Student: The target is a DUF86 domain-containing protein from the Parcubacteria group: MIFHSMDPELKRKIQRLQGYFNDLSPYLDMDTDALLGNKEKLASMERFFQLMADEAFDTNSAIAYELGNEIPESNRSTFIVLSDLGVLERNFAEKIAGSAGVRNAIIHDYEKLQKKKLIEDIKKFVELYKEYIKILINRFVQEK

The starting nanobody, numbered sequentially rather than by an antibody scheme, is: EVQLVESGGGLVQAGGSLRLSCVASGIIFLFFNMAWYRQPPGNERDWVATINPRGALYADSVKGRFTVSRDNAKNTLYLQMNSLEPEDTATYYCWDRWFSIWGQGTLVTVSS

Computed backbone of the complex, before any changes:
Amino acid sequence: MIFHSMDPELKRKIQRLQGYFNDLSPYLDMDTDALLGNKEKLASMERFFQLMADEAFDTNSAIAYELGNEIPESNRSTFIVLSDLGVLERNFAEKIAGSAGVRNAIIHDYEKLQKKKLIEDIKKFVELYKEYIKILINRFVQEK
Amino acid sequence: EVQLVESGGGLVQAGGSLRLSCVASGIIFLFFNMAWYRQPPGNERDWVATINPRGALYADSVKGRFTVSRDNAKNTLYLQMNSLEPEDTATYYCWDRWFSIWGQGTLVTVSS
């Protein structure tokens, strides 16, 4: 695998992750209260985070199958399996796995009072996703 | 090494215009997420504008007066500032979120 350069399908998945991160990032510059007051921009932030998280779960599952012939049981466990396979550090995998809960919170259309917490959680997880995407690029996209 | 260098600042009278530039070096396939921030004298840095491939977002205080743009061939981010007000006086910084780096800043002074 490594000696034959990048897997084109995996490269495309990682590029989509970076694209969703880029799409999401402008909303990170906006103040949380400003986002709460702008339903269109908040919905965009939530949508791009959901898209990024879902692509990450799919990418993790593809890696887990390729490297270990494993099928993770849940969105959260996709990150844990990557740590078992040596792709992610264990502590980092456990932290970023919490993003599955945030992704589920977006789907459930929580009441406005809980939206401030959701925005703050999204902002924190996006920093973890930045590191995650860099790890994947270094491991699976760049030739060594 | 990635570096950001701002230029184009200076003294301008209220109502005037300036165009700031931010040149990136040592970066390949960059400028997905670039932003302008500003730090008024004695205050914290405030967000001004962000640009990515889908478009631009602006702080309410600059909407309609400022335009952010980029020239990927020149690795340059621009901030066109029109209808400047004394409250726009600040050091302006460009920011890259992917690499978490700031430029050194360029001072804009708007006189009444």
């Amino acid at each position: 695998m490594i000696f034959h350069s990048m897997d084109p399908e995996l490269k495309r998945k990682i590029q989509r992750l970076q694209g969703y991160f880029n799409d999401l990032s402008p909303y990170l510059d906006m103040d949380t209260d400003a986002l709460l007051g702008n339903k269109e921009k908040l919905a965009s932030m939530e949508r791009f985070f959901q898209l990024m998280a879902d692509e990450a779960f799919d990418t993790n599952s593809a890696i887990a199958y390729e490297l270990g012939n494993e099928i993770p049981e849940s969105n959260r466990s996709t990150f844990i399996v990557l740590s078992d396979l040596g792709v992610l550090e264990r502590n980092f995998a456990e932290k970023i796995a919490g993003s599955a809960g945030v992704r589920n919170a977006i789907i459930h259309d929580y009441e406005k009072l809980q939206k401030k917490k959701l925005i703050e959680d999204i902002k924190k997880f996006v920093e973890l996703y930045k590191e995650y995407i860099k790890i994947l690029i270094n491991r699976f996209v760049q030739e060594k | 090494e990635v570096q950001l260098v701002e230029s184009g600042g200076g003294l301008v009278q209220a109502g005037g215009s300036l165009r700031l530039s931010c040149v990136a070096s040592g970066i390949i396939f960059l400028f997905f997420n670039m932003a302008w921030y500003r730090q008024p004298p004695g205050n914290e840095r405030d967000w001004v504008a962000t640009i990515n491939p889908r478009g631009a977002l602006y702080a309410d205080s600059v909407k309609g007066r400022f335009t952010v743009s980029r020239d990927n061939a020149k690795n340059t981010l621009y901030l066109q500032m029109n209808s400047l007000e004394p409250e726009d006086t600040a050091t302006y910084y460009c920011w890259d979120r992917w690499f978490s780096i700031w430029g050194q800043g360029t001072l804009v002074t708007v006189s009444s």

Where does it sit?

Tutor: On a mostly helical surface, spanning target residues Q18 to M30, K41, F48, and E127 to I137. All structures and effects on binding here come from prediction, not from experiment.

Student: The mutations are all in the binder. The first mutant has N33->V and S100->R. N33, in CDR1, hydrogen-bonds to target N22 and touches S25; S100, in CDR3, hydrogen-bonds to target K130. Does predicted binding become more or less favourable?

Tutor: Predicted favourability drops sharply, and no reliable pose emerges. Valine cannot make side-chain hydrogen bonds, and arginine may repel K130.

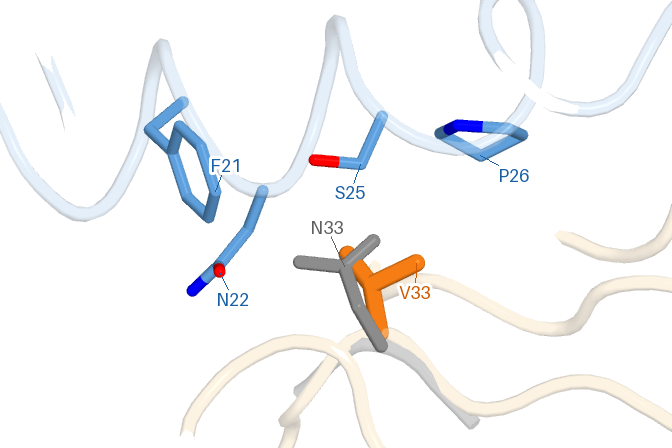
N33->V on the parent's pose near target N22 and S25, with the old side chain gray, the new orange and target residues blue. Only one of the repeated predictions is pictured each time, with dashes for its possible hydrogen bonds; the text counts only contacts that most of the models share.

Student: How does F31->K with L57->V compare? F31 has no steady contact; L57, in CDR2, rests on target P26 and Y27.

Tutor: It is predicted to bind more tightly and becomes the parent sequence. K31 grazes target Q18 and N22, while V57 keeps only P26. Swapping a probably exposed aromatic for lysine may help, but these contacts don't explain the gain.

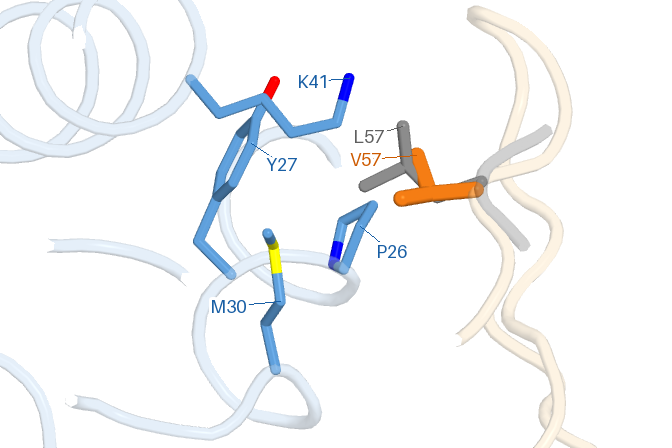
L57->V near target P26 and Y27.

Student: What would you expect from K31->D and R97->G? K31 skims target Q18 and N22. R97, in CDR3, lies against target F21 and L28, salt-bridges D29 and E127, and hydrogen-bonds to K130 through its backbone.

Tutor: Much weaker binding is predicted, with no trustworthy pose. Glycine offers neither arginine's greasy stem nor its charged tip, so it is the likelier culprit.

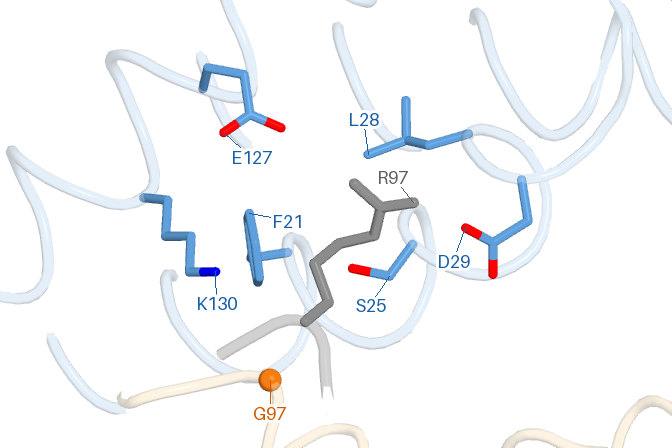
R97->G near target F21, D29 and E127.

Student: How do T50->S and R97->L affect favourability? T50, in CDR2, touches target S25 and P26 and hydrogen-bonds to D29, one of R97's acidic partners.

Tutor: It falls steeply in the prediction, and placement is uncertain. Serine keeps a hydroxyl and leucine could still pack, so the missing positive charge may matter most.

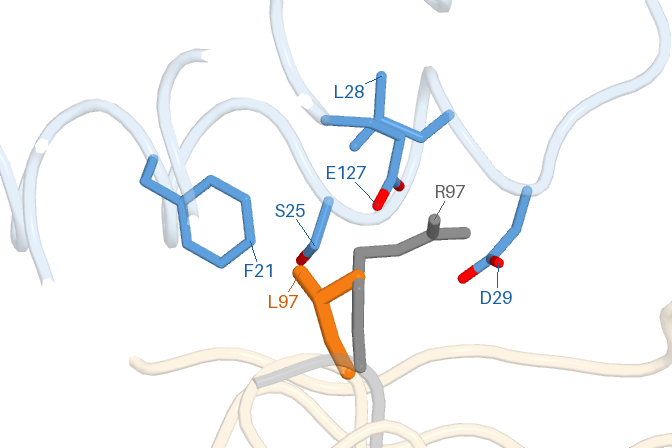
R97->L on the parent's pose near target L28, D29 and E127.

Student: Describe the mutant with K31->L, N33->H, N52->F and R97->S. K31 brushes target N22, N33 hydrogen-bonds to N22 and S25, N52 bonds to N22's backbone and touches P26, and R97 holds the acids.

Tutor: Its modelled binding is far weaker, without a dependable pose. Rings may crowd the helix around N22, and serine cannot form salt bridges, but the effects are inseparable.

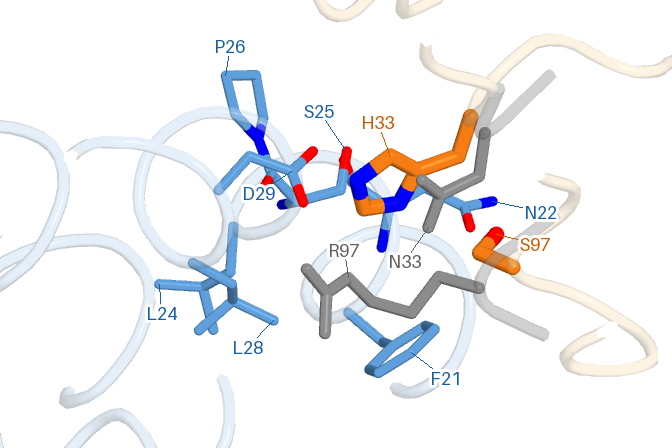
R97->S and N33->H on the parent's pose near target N22, S25 and D29.

Student: What should T50->E and R54->P do? T50 bonds to target D29; R54, in CDR2, salt-bridges target D23 and touches F48.

Tutor: They are expected to weaken binding greatly; no convincing pose appears. Glutamate would face another acid, while proline removes the charge pairing and may distort the loop.

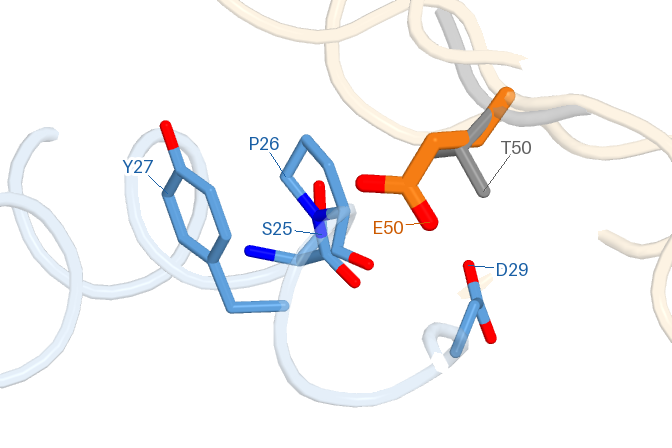
T50->E on the parent's pose near target P26 and D29.

Student: And favourability with N52->Y and R97->L, replacing the partners of target N22's backbone and of D29 and E127?

Tutor: It is computed to go far down, with the pose unresolved. Leucine again lacks the charge, and tyrosine may be too bulky beside P26.

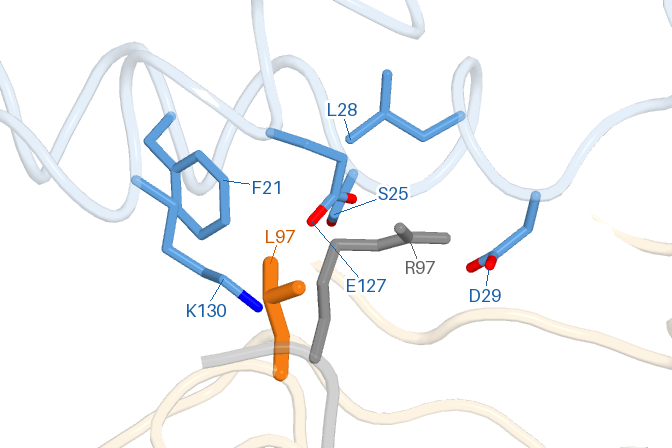
R97->L on the parent's pose near target F21, D29 and E127.

Student: How does R97->P with S100->N compare? These residues contact the target's acid pair and K130.

Tutor: It is predicted to bind much more weakly and finds no firm placement. Asparagine could still hydrogen-bond, but proline loses the salt bridges and may bend CDR3.

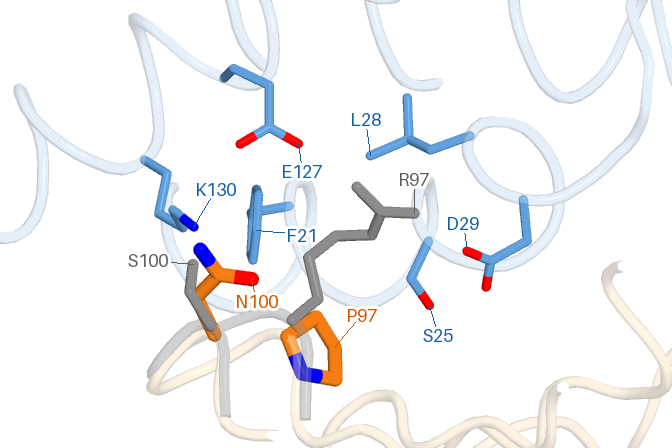
R97->P and S100->N on the parent's pose near target D29, E127 and K130.

Student: What do you expect of A35->G and T50->P? A35 just reaches target D29, to which T50 hydrogen-bonds.

Tutor: A large predicted loss of binding, with no credible pose. Proline lacks the hydroxyl, and both mutations could destabilize the binder's strands.

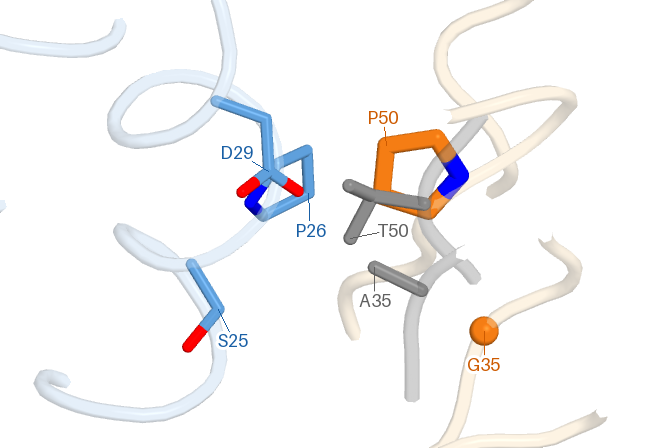
T50->P and A35->G near target P26 and D29.

Student: How does favourability respond to W98->R and S100->R? W98, in CDR3, nestles among target Q18, F21, K130, I133, K134 and I137, with a backbone hydrogen bond to K134. S100 bonds to K130.

Tutor: The predicted value plunges, and the pose is unreliable. A largely hydrophobic patch edged by lysines plausibly suits an aromatic ring better than added positive charges.

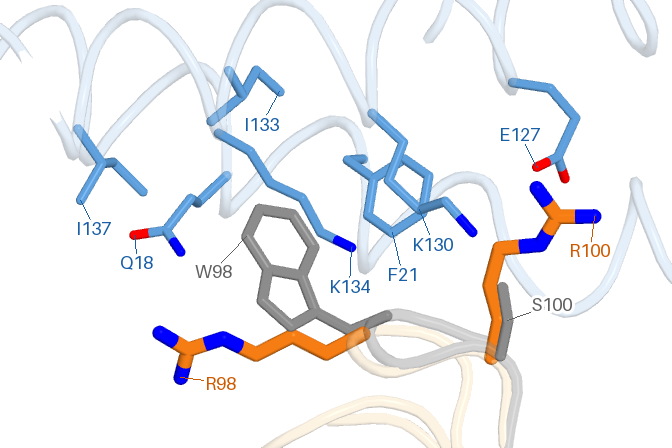
W98->R and S100->R on the parent's pose near target F21, K130 and K134.

Student: Describe A35->D, T50->P, R97->H and S100->T together. The first three positions meet target D29, and S100 meets K130.

Tutor: The mutant is expected to bind far more weakly, with no settled pose. D29 would lose its partners and gain an acidic neighbour; histidine is short and mostly uncharged.

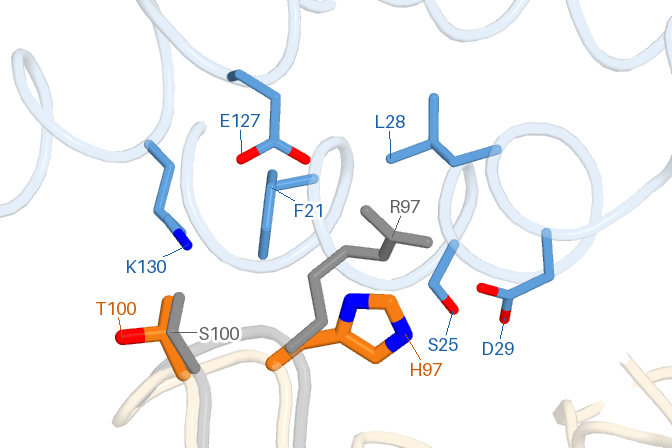
R97->H and S100->T on the parent's pose near target D29, E127 and K130.

Student: What would N33->S and R54->K do? N33 hydrogen-bonds to target N22 and S25; R54 pairs with D23 and touches F48.

Tutor: They are predicted to strengthen binding, so this becomes the parent sequence. S33 bonds to S25 and, through its backbone, to N22. K54 keeps the D23 salt bridge but leaves F48, and binder N52 slips off P26. Smaller residues may fit better while preserving the polar pairings, though neither is tested alone.

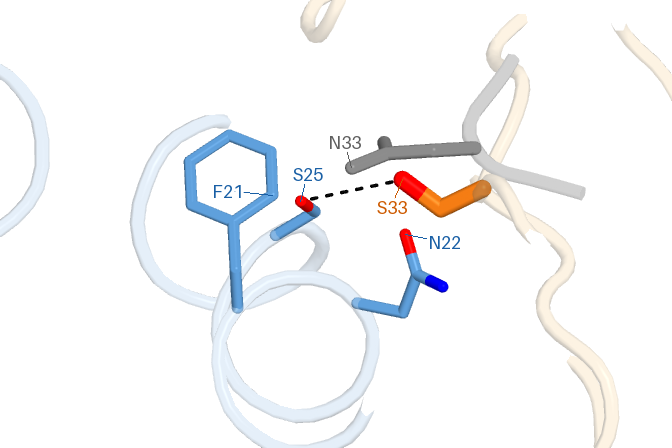
N33->S near target N22 and S25.

Student: How is favourability affected by S33->I and V57->A? S33 bonds to target N22 and S25, and V57 sits on P26.

Tutor: It drops heavily in the model, leaving no clear pose. Isoleucine may crowd the helix, while alanine offers P26 little surface.

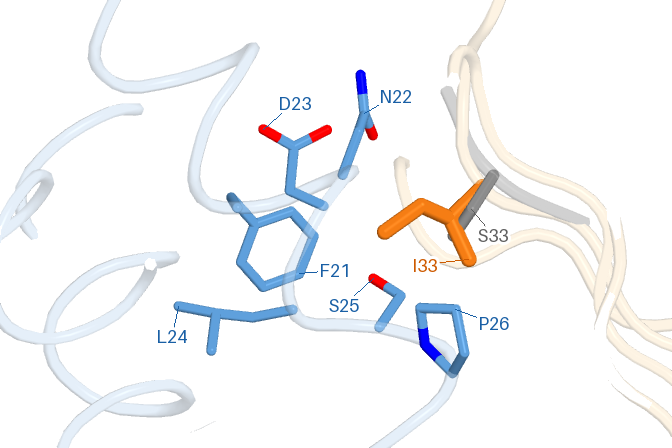
S33->I on the parent's pose near target N22, S25 and P26.

Student: How does F32->N, S33->A, G55->V and V57->L compare? F32 grazes target Q18 and N22, S33 bonds to N22 and S25, G55 has no steady contact, and V57 touches P26.

Tutor: It is predicted to bind more tightly and is the new parent sequence. N32 stays peripheral. A33 trades its hydrogen bonds for contact with P26, which V55 and N52 also pack against. The restored L57 reaches P26, Y27, M30 and K41. Enclosing the proline ring in nonpolar groups may explain the gain, though no single mutation can be credited.

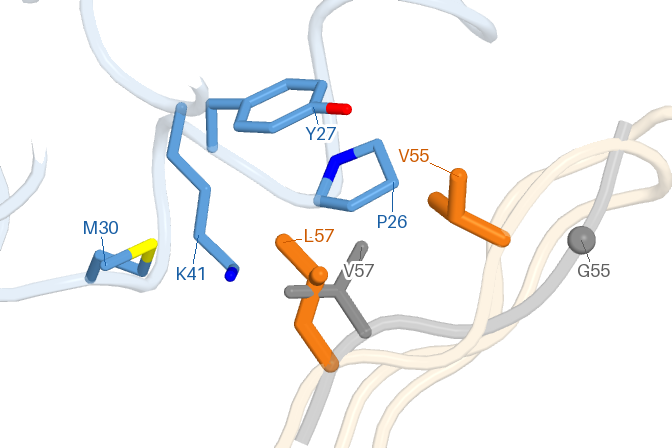
V57->L and G55->V near target P26, Y27 and M30.

Student: What about F29->S, K31->D, A33->T and R97->Y? F29 has no steady contact, K31 brushes target N22, A33 touches P26, and R97 bridges D29 and E127.

Tutor: They are expected to weaken binding. Binder S29 stays clear of the target, and D31 still brushes N22. T33 touches P26 and hydrogen-bonds to S25 and N22's backbone, while N52 loses P26. Y97 packs against F21, S25 and D29, hydrogen-bonds to D29 and keeps the backbone bond to K130. It may thus partly stand in for arginine, but the salt bridges are gone.

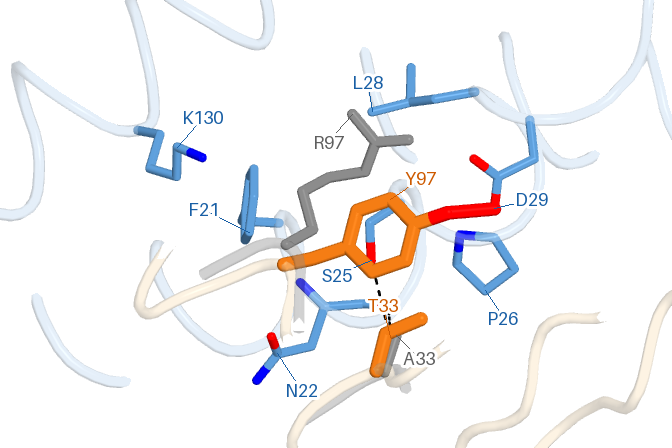
R97->Y and A33->T near target F21, S25 and D29.

Student: What happens to favourability with R97->K and W98->D? R97 pairs with the target's acids, and W98 covers the patch around F21 and I133.

Tutor: It is predicted to fall greatly, with no believable pose. Lysine keeps the charge, so losing the tryptophan's broad surface is the stronger suspect.

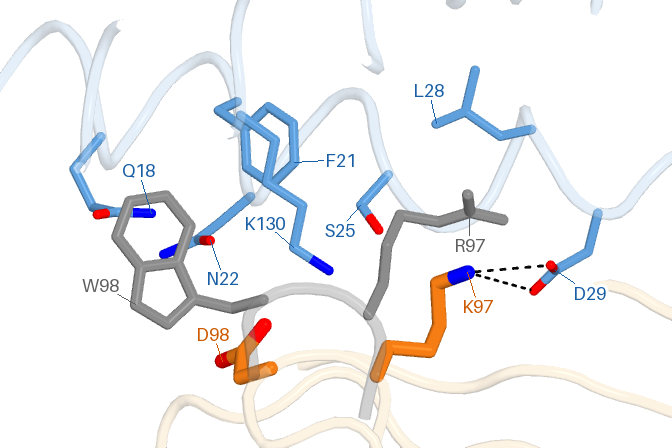
R97->K and W98->D near target F21, D29 and K130.

Student: Describe L57->A with F99->I. L57 contacts target P26, Y27, M30 and K41; F99 skims K134.

Tutor: Modelled binding is much weaker. A57 only grazes P26, and I99 still skims K134. Binder A33 gains a backbone bond to N22, but N52 loses P26. The lost leucine packing is the likely cause, though F99 may also support its loop.

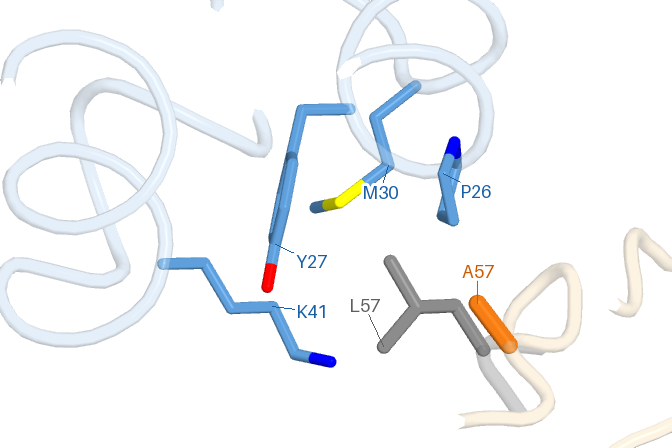
L57->A near target P26, Y27 and M30.

Student: What would you expect of N52->Q and L57->P? N52 bonds to target N22's backbone and touches P26; L57 spans P26 to K41.

Tutor: Binding is predicted to be far weaker. Both new residues touch only P26. Binder R97 picks up S25, while K54 loses its packing against D23. Glutamine seems too long for the backbone bond, and proline too short for leucine's reach.

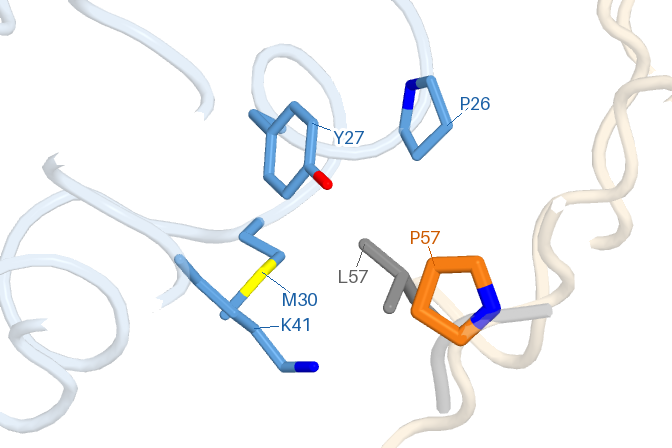
L57->P near target P26, Y27 and M30.

Student: Which design is best overall?

Tutor: The one with F31->K, F32->N, N33->A, R54->K and G55->V relative to the start. It has a confident modelled interface and far better predicted binding: EVQLVESGGGLVQAGGSLRLSCVASGIIFLKNAMAWYRQPPGNERDWVATINPKVALYADSVKGRFTVSRDNAKNTLYLQMNSLEPEDTATYYCWDRWFSIWGQGTLVTVSS

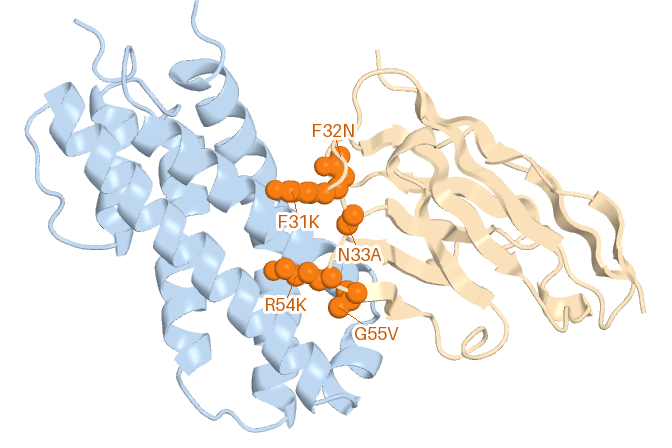
The final complex, with the target pale blue, the binder pale orange and changed side chains as orange spheres.

Student: So what does this target want?

Tutor: Mutations always come in groups here, so individual preferences are inferences. The predictions favor arginine at binder position 97, pairing with target D29 and E127, and tryptophan at 98 on the patch around F21, I133 and I137. D29 also takes hydrogen bonds from binder T50 and framework Y37, with W47 packed alongside.

Target P26 suits a nonpolar surround: a small residue at 33, valine at 55 and leucine at 57. Binder N52 bonds to N22's backbone, a positive charge at 54 meets D23, and S100 bonds to K130.

The predictions disfavor replacing R97 or W98, acids near D29, extra positive charge near K130, branched or bulky residues at 33, larger ones at 52, alanine at 57, and proline at 50, 54, 57 or 97.